Self-test: antibody substitutions against an N-acetyltransferase domain

The target is an N-acetyltransferase domain-containing protein from Actinocatenispora.

Target sequence: MNTIEVPEVRDAGAVARMHLRAWYETYDQDGSGVDAAWIAQNLGHLGTAAGIDGWAAEIAVARREPERVFCRIVRTITEVGATTDGATAIDAVTGAGTVRADGDAGGGAPVVGFLYGRRADTVTLGPMYLLAEAQGTGVADLLMGEFLGWAGAAPIRLWVSEFNTRAVRFYTRYGFVATGERELWRDRLRNVRMVRPAGG

Starting antibody, heavy and light variable domains, each chain numbered sequentially: VH: EVKLLESGGGLVQPGGSLKLSCAASGFIFGDAYMNWVRQAPGKGLEWIGEIYPPFGILNYTPSLKDKFIISRDNAKNTLYLQMIKVRSEDTALYYCVRGKGRAEPFESWGQGTLVTVSA VL: QAVVTQESALTTSPGETVTLTCRSSTGAITEEKHVNWVQEKPDHLFTGLIGGTSKRFPGVPARFSGSLIGDKAALTITGAQTEDEAIYFCALSGESGYVFGGGTKLTVL

Structure prediction before any mutation:
Amino acid sequence: MNTIEVPEVRDAGAVARMHLRAWYETYDQDGSGVDAAWIAQNLGHLGTAAGIDGWAAEIAVARREPERVFCRIVRTITEVGATTDGATAIDAVTGAGTVRADGDAGGGAPVVGFLYGRRADTVTLGPMYLLAEAQGTGVADLLMGEFLGWAGAAPIRLWVSEFNTRAVRFYTRYGFVATGERELWRDRLRNVRMVRPAGG
Amino acid sequence: EVKLLESGGGLVQPGGSLKLSCAASGFIFGDAYMNWVRQAPGKGLEWIGEIYPPFGILNYTPSLKDKFIISRDNAKNTLYLQMIKVRSEDTALYYCVRGKGRAEPFESWGQGTLVTVSA
Amino acid sequence: QAVVTQESALTTSPGETVTLTCRSSTGAITEEKHVNWVQEKPDHLFTGLIGGTSKRFPGVPARFSGSLIGDKAALTITGAQTEDEAIYFCALSGESGYVFGGGTKLTVL
Repeated sequence: MNTIEVPEVRDAGAVARMHLRAWYETYDQDGSGVDAAWIAQNLGHLGTAAGIDGWAAEIAVARREPERVFCRIVRTITEVGATTDGATAIDAVTGAGTVRADGDAGGGAPVVGFLYGRRADTVTLGPMYLLAEAQGTGVADLLMGEFLGWAGAAPIRLWVSEFNTRAVRFYTRYGFVATGERELWRDRLRNVRMVRPAGG
Repeated sequence: EVKLLESGGGLVQPGGSLKLSCAASGFIFGDAYMNWVRQAPGKGLEWIGEIYPPFGILNYTPSLKDKFIISRDNAKNTLYLQMIKVRSEDTALYYCVRGKGRAEPFESWGQGTLVTVSA
Repeated sequence: QAVVTQESALTTSPGETVTLTCRSSTGAITEEKHVNWVQEKPDHLFTGLIGGTSKRFPGVPARFSGSLIGDKAALTITGAQTEDEAIYFCALSGESGYVFGGGTKLTVL
């Protein structure tokens, strides 16, 4: 079961680690133009205090200024009912305290995705990542729905790797179209600009 | 109006450390693409590194990666450059530079702060 | 790691059109390299002119334009003025950030 929430500042470490893992899952494969060594060199800071501090700062802004910065994380949670489902109703309530007995579960359930966006002179979507275990579960559509509600009628811009045809198809389904603008990020990743026009 | 004011330069001995600051105003600092660039006496420009949103993404000239640490404090609108184990070739004017995006990194420049490494 | 090469010096006259060039040791410069042009005036007064290969920054006079010509990037000054006498640097995106050229000293006589 996947849940969507606004992260707390204390989630920064979990989100940063998930963010780095998502880079390896997405780009450490044939045809991307990069490999694991390049990812470590260019994105490895996400696993350090600098990357955690960067995420903490963005989360703090998203909470303080929600009309300017959009941030949602996805957690995967083991259902309490699945573990106590054979029990009596009373046992389920007191035993529902079973997963509730882990109510001090420090870092919370694992973070398996996020969607970040910002509103400046335009609305920008990204980054957005889901780990493999969250893909195909419908959670990407729920995240996009929340983002589009937040963005309103404004046009939305994003960069997406040309290699990532799954992401390109996803954005296309939501009305994003390629503009022809390109970049070669750090001489390796070929990105294309997509825009969703104003007024949907 | 964008304003960038570097400080913290001065005389430092080889092997020493120095932390440069750049006070910024006239824009939303947390949204900015920030760079450090230096110019040694009689030399051209050398890009040191960048930090940009979201999440404080960092990148450095490879030969400088272990010598310089870029950071920012969005609450203070301040960009930092920590220099460690400085050498005489690190003598230069150090510039804080603000860009509009990844394709336009060098729009607005500070006046520079001089670091002199003298044995 | 790329070496970025510019003319060391060029001379022009007021009203003339002059083109400064920027080339890369790694091959033809493409739109994806996001060429930037920076002006240095005395005493170390730096101002950005062009980013994204051809986009003028706010406040930059329209006589400055950026483009790609053949394998090179170009800064063209159409109708040069005496205050355009300066050093002009190009910068290219590369594998590890940005690399500046050596600069072109433009003299306007």

Structures and outcomes alike are computed here, not measured: a model's estimate, rather than a laboratory assay, settles every answer.

Characterise the binding outcome of heavy G30W/Y52M/P53E/L58Q, judged against the reference, meaning the best design so far and here the start itself. In the reference, heavy Gly30 only grazes target Arg118, Tyr52 hydrogen-bonds to target Trp185, Pro53 lies against target Arg118, and the backbone of Leu58 hydrogen-bonds to target Arg186.

Prediction: Binding is about unchanged, so the reference stays. Trp30 now covers target Arg68, Arg118, Arg119 and Ala120, but the hydrogen bonds from positions 52 and 58 disappear, as does heavy Asp31's salt bridge with target Arg68. Glu53 still touches Arg118 but sits near target Glu58, a like charge. Gains and losses probably offset each other.

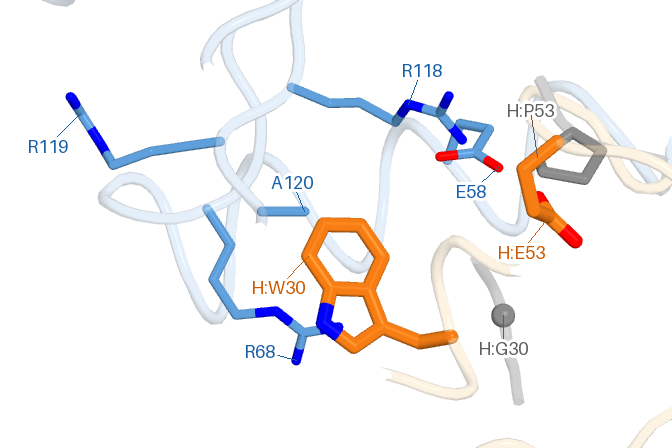
Heavy G30W and P53E near target Glu58, Arg68, Arg118, Arg119 and Ala120, with the old side chains gray, the new ones orange and the target's residues blue. Each close-up shows one of several predicted models, with close polar atoms joined by dashes; some don't hold up in repeat predictions, and the text doesn't count them.

I hope you don't mind my asking, but does heavy I57L/R102S/A103I with light E95K reduce how well the binder holds onto the target? Heavy Ile57 lightly touches target His45 and Arg186. Heavy Arg102 forms a salt bridge with target Glu183 and lies against Trp185, while Ala103 has no steady contact. Light Glu95 forms a salt bridge with target Arg188 and a backbone hydrogen bond to Asp187.

Prediction: No, the hold becomes firmer, and this variant becomes the reference. Leu57 packs against target His45 and Leu46, Ser102 hydrogen-bonds to Glu183, and Ile103 makes light contacts. Light Lys95 rests on target Trp38, despite sitting close to the like-charged Arg188. Heavy Glu50 also gains a salt bridge with target Arg186. The four substitutions came together, so none can be credited alone.

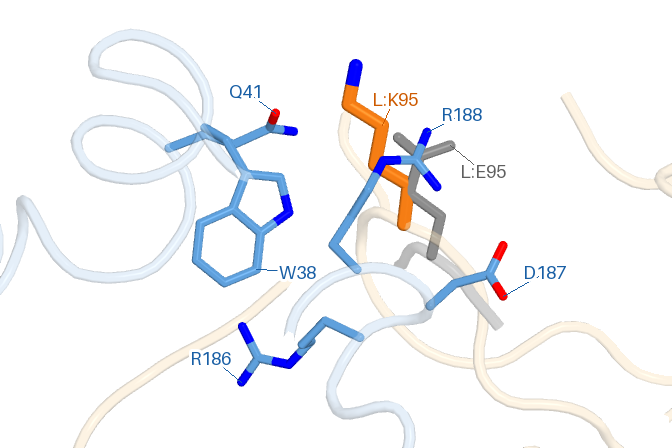
Light E95K near target Trp38, Gln41, Arg186, Asp187 and Arg188.

Can you tell me, please, whether binding to the target gets worse or better with the heavy P54V/F55N and light S96F/G97S variant? Heavy Pro54 packs against target Glu58 and Tyr116. Heavy Phe55 nestles among target His19, Trp55, Glu58, Tyr116 and Pro127. Light Ser96 and Gly97 lightly touch target Gln41 and Arg186.

Prediction: Much worse, most likely, so the reference stays. The model settles on no reliable placement, leaving no new contacts to read. Exchanging aromatic Phe55 for small, polar Asn may contribute, but the round cannot isolate it.

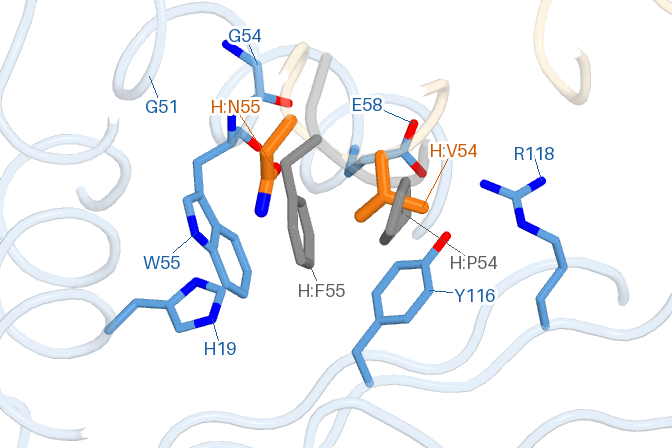
Heavy F55N and P54V, laid onto the earlier design's pose, near target His19, Trp55, Glu58, Tyr116 and Arg118.

Does heavy S102H impair binding of this binder to the target? Ser102 hydrogen-bonds to target Glu183.

Prediction: Yes, binding is impaired, and the reference is kept. His102 packs against target Trp185 instead, and the bond to Glu183 is gone. Heavy Glu50 loses its salt bridge with target Arg186, and light Glu32 loses packing on Arg182 and Glu183. The bulkier ring probably disturbs a spot that suits a small hydroxyl.

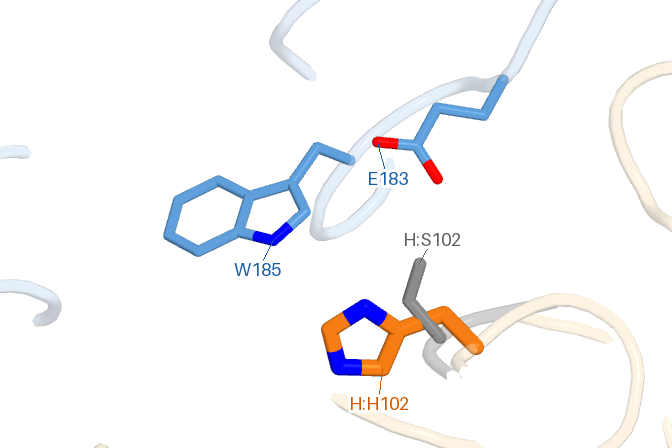
Heavy S102H near target Glu183 and Trp185.

Characterise the binding outcome of light S96N. Ser96 makes only slight contact with target Gln41.

Prediction: Improved binding, and the variant becomes the reference. Asn96 hydrogen-bonds to target Asn42. The longer, polar side chain probably reaches a partner that serine did not, and as a lone substitution it earns the credit.

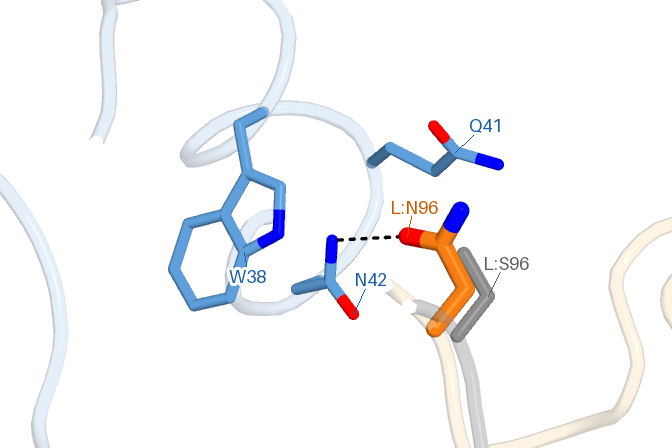
Light S96N near target Trp38, Gln41 and Asn42.

Does heavy Y52K reduce how well the binder holds onto the target? Tyr52 now has only light contact with target Trp185 and Arg186.

Prediction: Yes, the hold is greatly reduced, and the reference stands. Lys52 keeps a slight touch on Trp185. New bonds appear elsewhere, including one between light Lys55 and target Glu181, but heavy Glu50 loses its salt bridge with target Arg186 and the Leu58 backbone loses its hydrogen bond to His45. A positive charge near Arg186 is a likely cause.

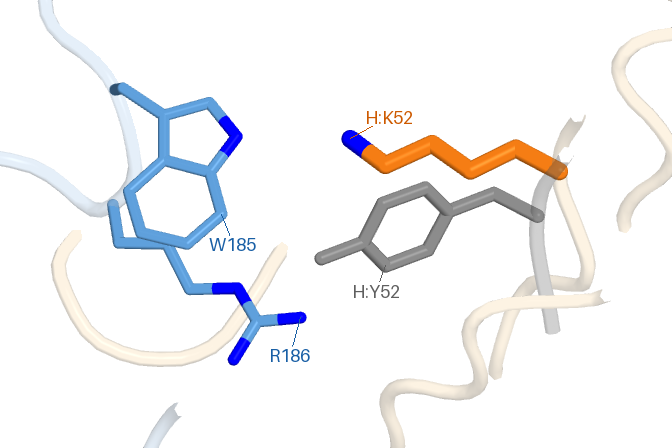
Heavy Y52K near target Trp185 and Arg186.

Does binding to the target get worse or better with the heavy P53E/N59V and light E32W/N96H variant? Heavy Pro53 grazes target Arg118, and Asn59 packs on Arg186. Light Glu32 forms salt bridges with target Arg182 and Arg190 and a backbone hydrogen bond with Leu184. Light Asn96 hydrogen-bonds to target Asn42.

Prediction: Much worse, most likely, and the reference is retained. The whole pose shifts. Light Trp32 packs on target Glu162, Arg182, Glu183 and Arg190 but carries no charge to pair with the arginines, a probable part of the loss. His96 has no steady contact, Val59 only a light one, and heavy Glu53 sits near the like-charged Glu58. The individual shares are unknown.

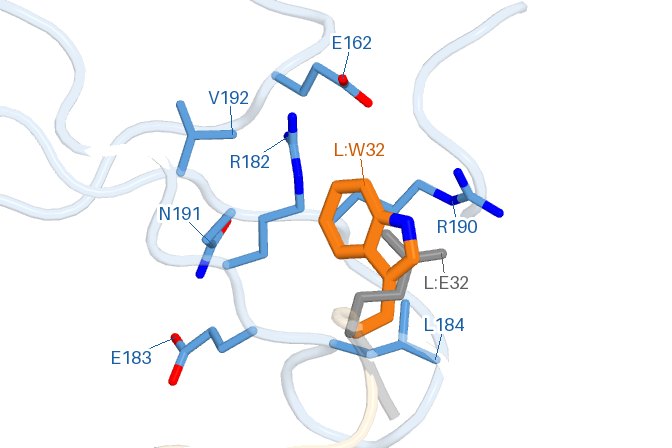
Light E32W near target Glu162, Arg182, Glu183, Leu184 and Arg190.

Does heavy N59G impair binding of this binder to the target? Asn59 packs on target Arg186.

Prediction: Yes, binding is strongly impaired, and the reference holds. Gly59 barely meets Arg186. Farther off, heavy Ile103 loses packing on target Trp159, and light Glu32 loses its salt bridge with Arg182. The missing side chain may matter, but the local change looks small for so large a drop.

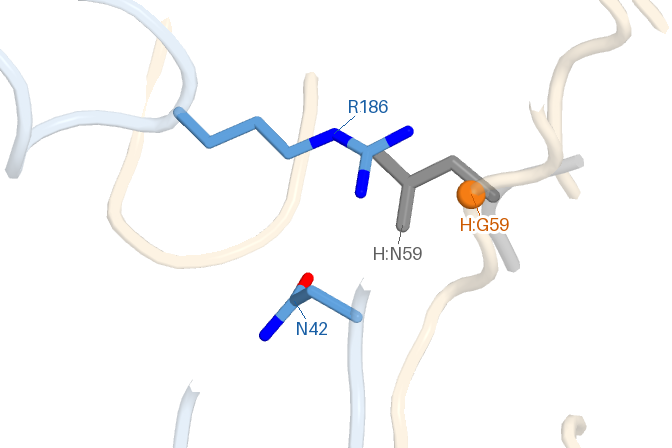
Heavy N59G near target Asn42 and Arg186.

Characterise the binding outcome of heavy G101S. Gly101 has no steady contact with the target.

Prediction: Essentially unchanged binding, so the reference remains. Ser101 has no steady target contact either, which probably explains the indifference.

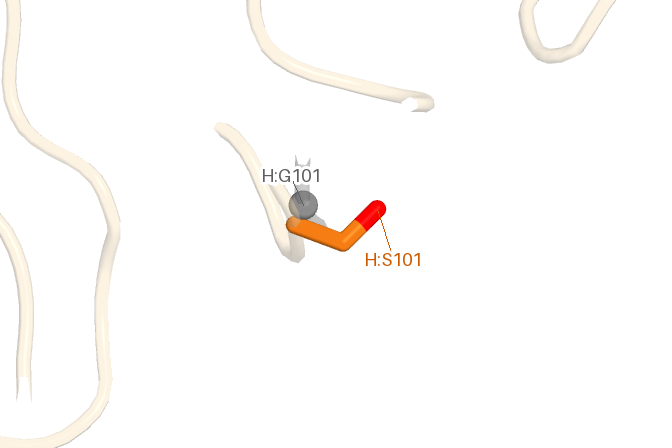
Heavy G101S, with no target residue close enough to be drawn.

Does heavy L57G/N59G/G101S with light S93P reduce how well the binder holds onto the target? Heavy Leu57 packs on target His45 and Leu46, Asn59 packs on Arg186, and Gly101 touches nothing steadily. The side chain of light Ser93 hydrogen-bonds to the backbone of target Arg186.

Prediction: No, the hold becomes firmer, and this variant becomes the reference. Yet Gly57, Gly59 and light Pro93 all make only slight contacts, and Ser101 makes none. The contacts do not explain the gain. N59G alone was predicted to be harmful, so its effect seems to depend on its companions.

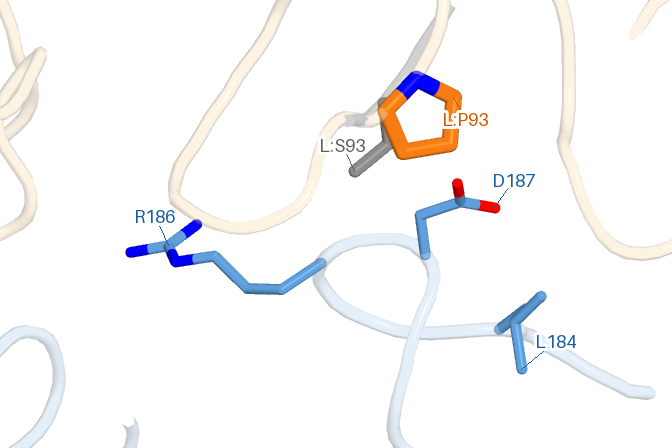
Light S93P near target Leu184, Arg186 and Asp187.

Is binding to the target worse or better with the heavy F55Q and light P93K/N96Q/G97Q variant? Heavy Phe55 still packs among target His19, Trp55, Glu58, Tyr116 and Pro127. Light Pro93 and Gly97 make light contacts around Arg186, and Asn96 hydrogen-bonds to Asn42.

Prediction: Much worse, most likely, so the reference stays. No trustworthy arrangement emerges, and new contacts cannot be assigned. Losing the aromatic ring at 55 is a plausible contributor, though three other substitutions accompany it.

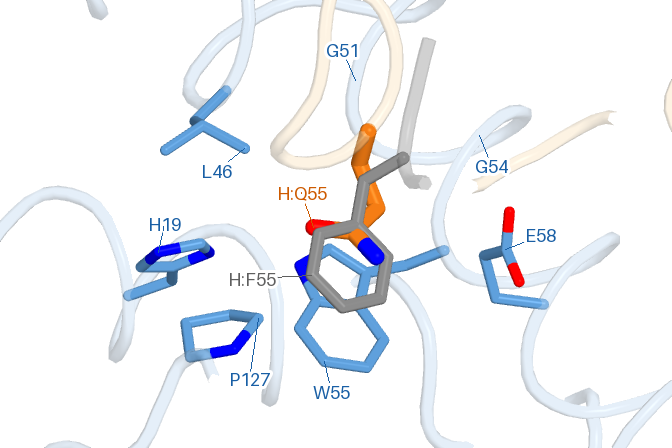
Heavy F55Q near target His19, Leu46, Trp55, Glu58 and Pro127.

Does heavy D31Y/P54V with light P93V/K95E impair binding of this binder to the target? Heavy Asp31 forms a salt bridge with target Arg118, and Pro54 packs on Glu58 and Tyr116. Light Pro93 makes slight contacts, while Lys95 packs on target Trp38 and Arg188 and makes a backbone hydrogen bond to Trp38.

Prediction: Yes, binding is severely impaired, and the reference is unchanged. Again the model finds no dependable pose. Tyr31 cannot replace the negative charge facing Arg118, which may be one cause among several.

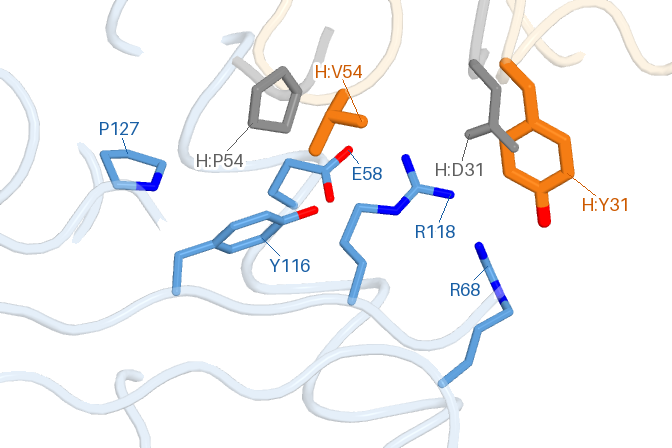
Heavy P54V and D31Y, laid onto the earlier design's pose, near target Glu58, Arg68, Tyr116, Arg118 and Pro127.

Characterise the binding outcome of heavy G57F with light P93N/K95E/Y98E. Heavy Gly57 lightly touches target His45. Light Pro93 and Lys95 sit as before, and Tyr98 has no steady contact.

Prediction: Strongly impaired binding, so the reference stays. Phe57 packs on target His19, Leu43, His45 and Leu46, and light Glu95 gains a salt bridge with Arg188. Even so, heavy Lys65 loses its hydrogen bond to the backbone of target Gln41, and heavy Ile103 loses packing on Trp159. The bulky Phe57 may disturb its surroundings, but the cause is not isolated.

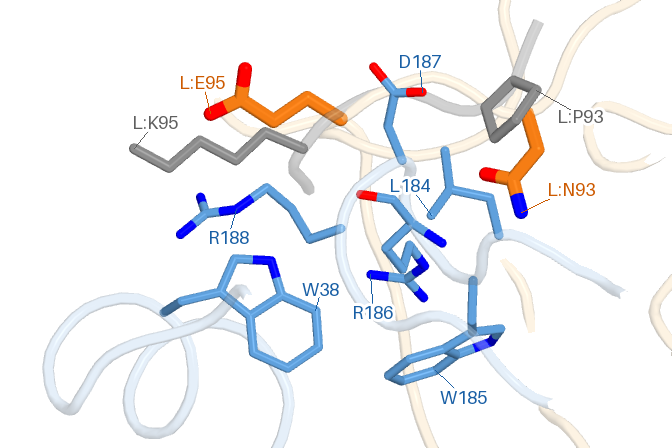
Light K95E and P93N near target Trp38, Leu184, Arg186, Asp187 and Arg188.

Does heavy G56N/L58R with light E32A/P93S reduce how well the binder holds onto the target? Heavy Gly56 lightly touches target His45 and Gly54, and Leu58 packs on His45. Light Glu32 has a salt bridge with target Arg190 and packs on Arg182, Glu183 and Leu184. Light Pro93 makes slight contacts.

Prediction: Yes, the hold is greatly reduced, and the reference is kept. Heavy Asn56 packs on target Gly54, but Arg58 makes only light contacts. Light Ala32 keeps just the backbone hydrogen bond with Leu184, and Ser93 touches little. Losing the acid beside Arg190 probably hurts, though its share is unknown.

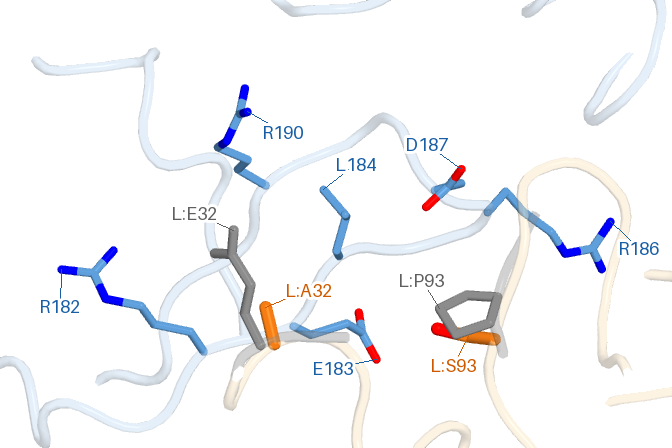
Light E32A and P93S near target Arg182, Glu183, Leu184, Arg186 and Arg190.

The best design overall is therefore the heavy L57G/N59G/G101S and light S93P variant, built on the earlier gains and predicted to bind far better than the start.

Final design: VH: EVKLLESGGGLVQPGGSLKLSCAASGFIFGDAYMNWVRQAPGKGLEWIGEIYPPFGGLGYTPSLKDKFIISRDNAKNTLYLQMIKVRSEDTALYYCVRGKSSIEPFESWGQGTLVTVSA VL: QAVVTQESALTTSPGETVTLTCRSSTGAITEEKHVNWVQEKPDHLFTGLIGGTSKRFPGVPARFSGSLIGDKAALTITGAQTEDEAIYFCALPGKNGYVFGGGTKLTVL

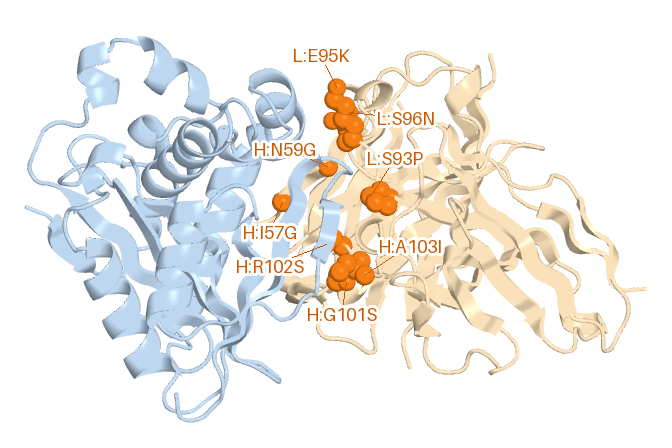
The whole final complex, target pale blue and binder pale orange, with the side chains that differ from the start as orange spheres.

What does this target want from a binder? The predictions favor an aromatic Phe at heavy 55, set among target His19, Trp55, Glu58, Tyr116 and Pro127, with Pro beside it at 54; polar replacements at 55 and Val at 54 appear only in failed combinations. They favor acids facing the target's arginines: light Glu32 near Arg182 and Arg190, heavy Asp31 near Arg118, and heavy Glu50 near Arg186.

The clearest evidence comes from single substitutions. Light 96 suits Asn better than Ser, heavy 102 suits small, polar Ser better than His, and heavy 52 should not carry Lys. Heavy 101 tolerates Gly or Ser.

Other lessons are less certain. Light Lys95 and Pro93 belong to the best design, and their replacements fared badly, but always in company. Heavy Gly59 is harmful alone yet present in the best design, so it should be judged in context. What to avoid, on these predictions, is added positive charge near Arg186, loss of the acid at light 32, and the assumption that one new contact or salt bridge will repay a disturbed interface.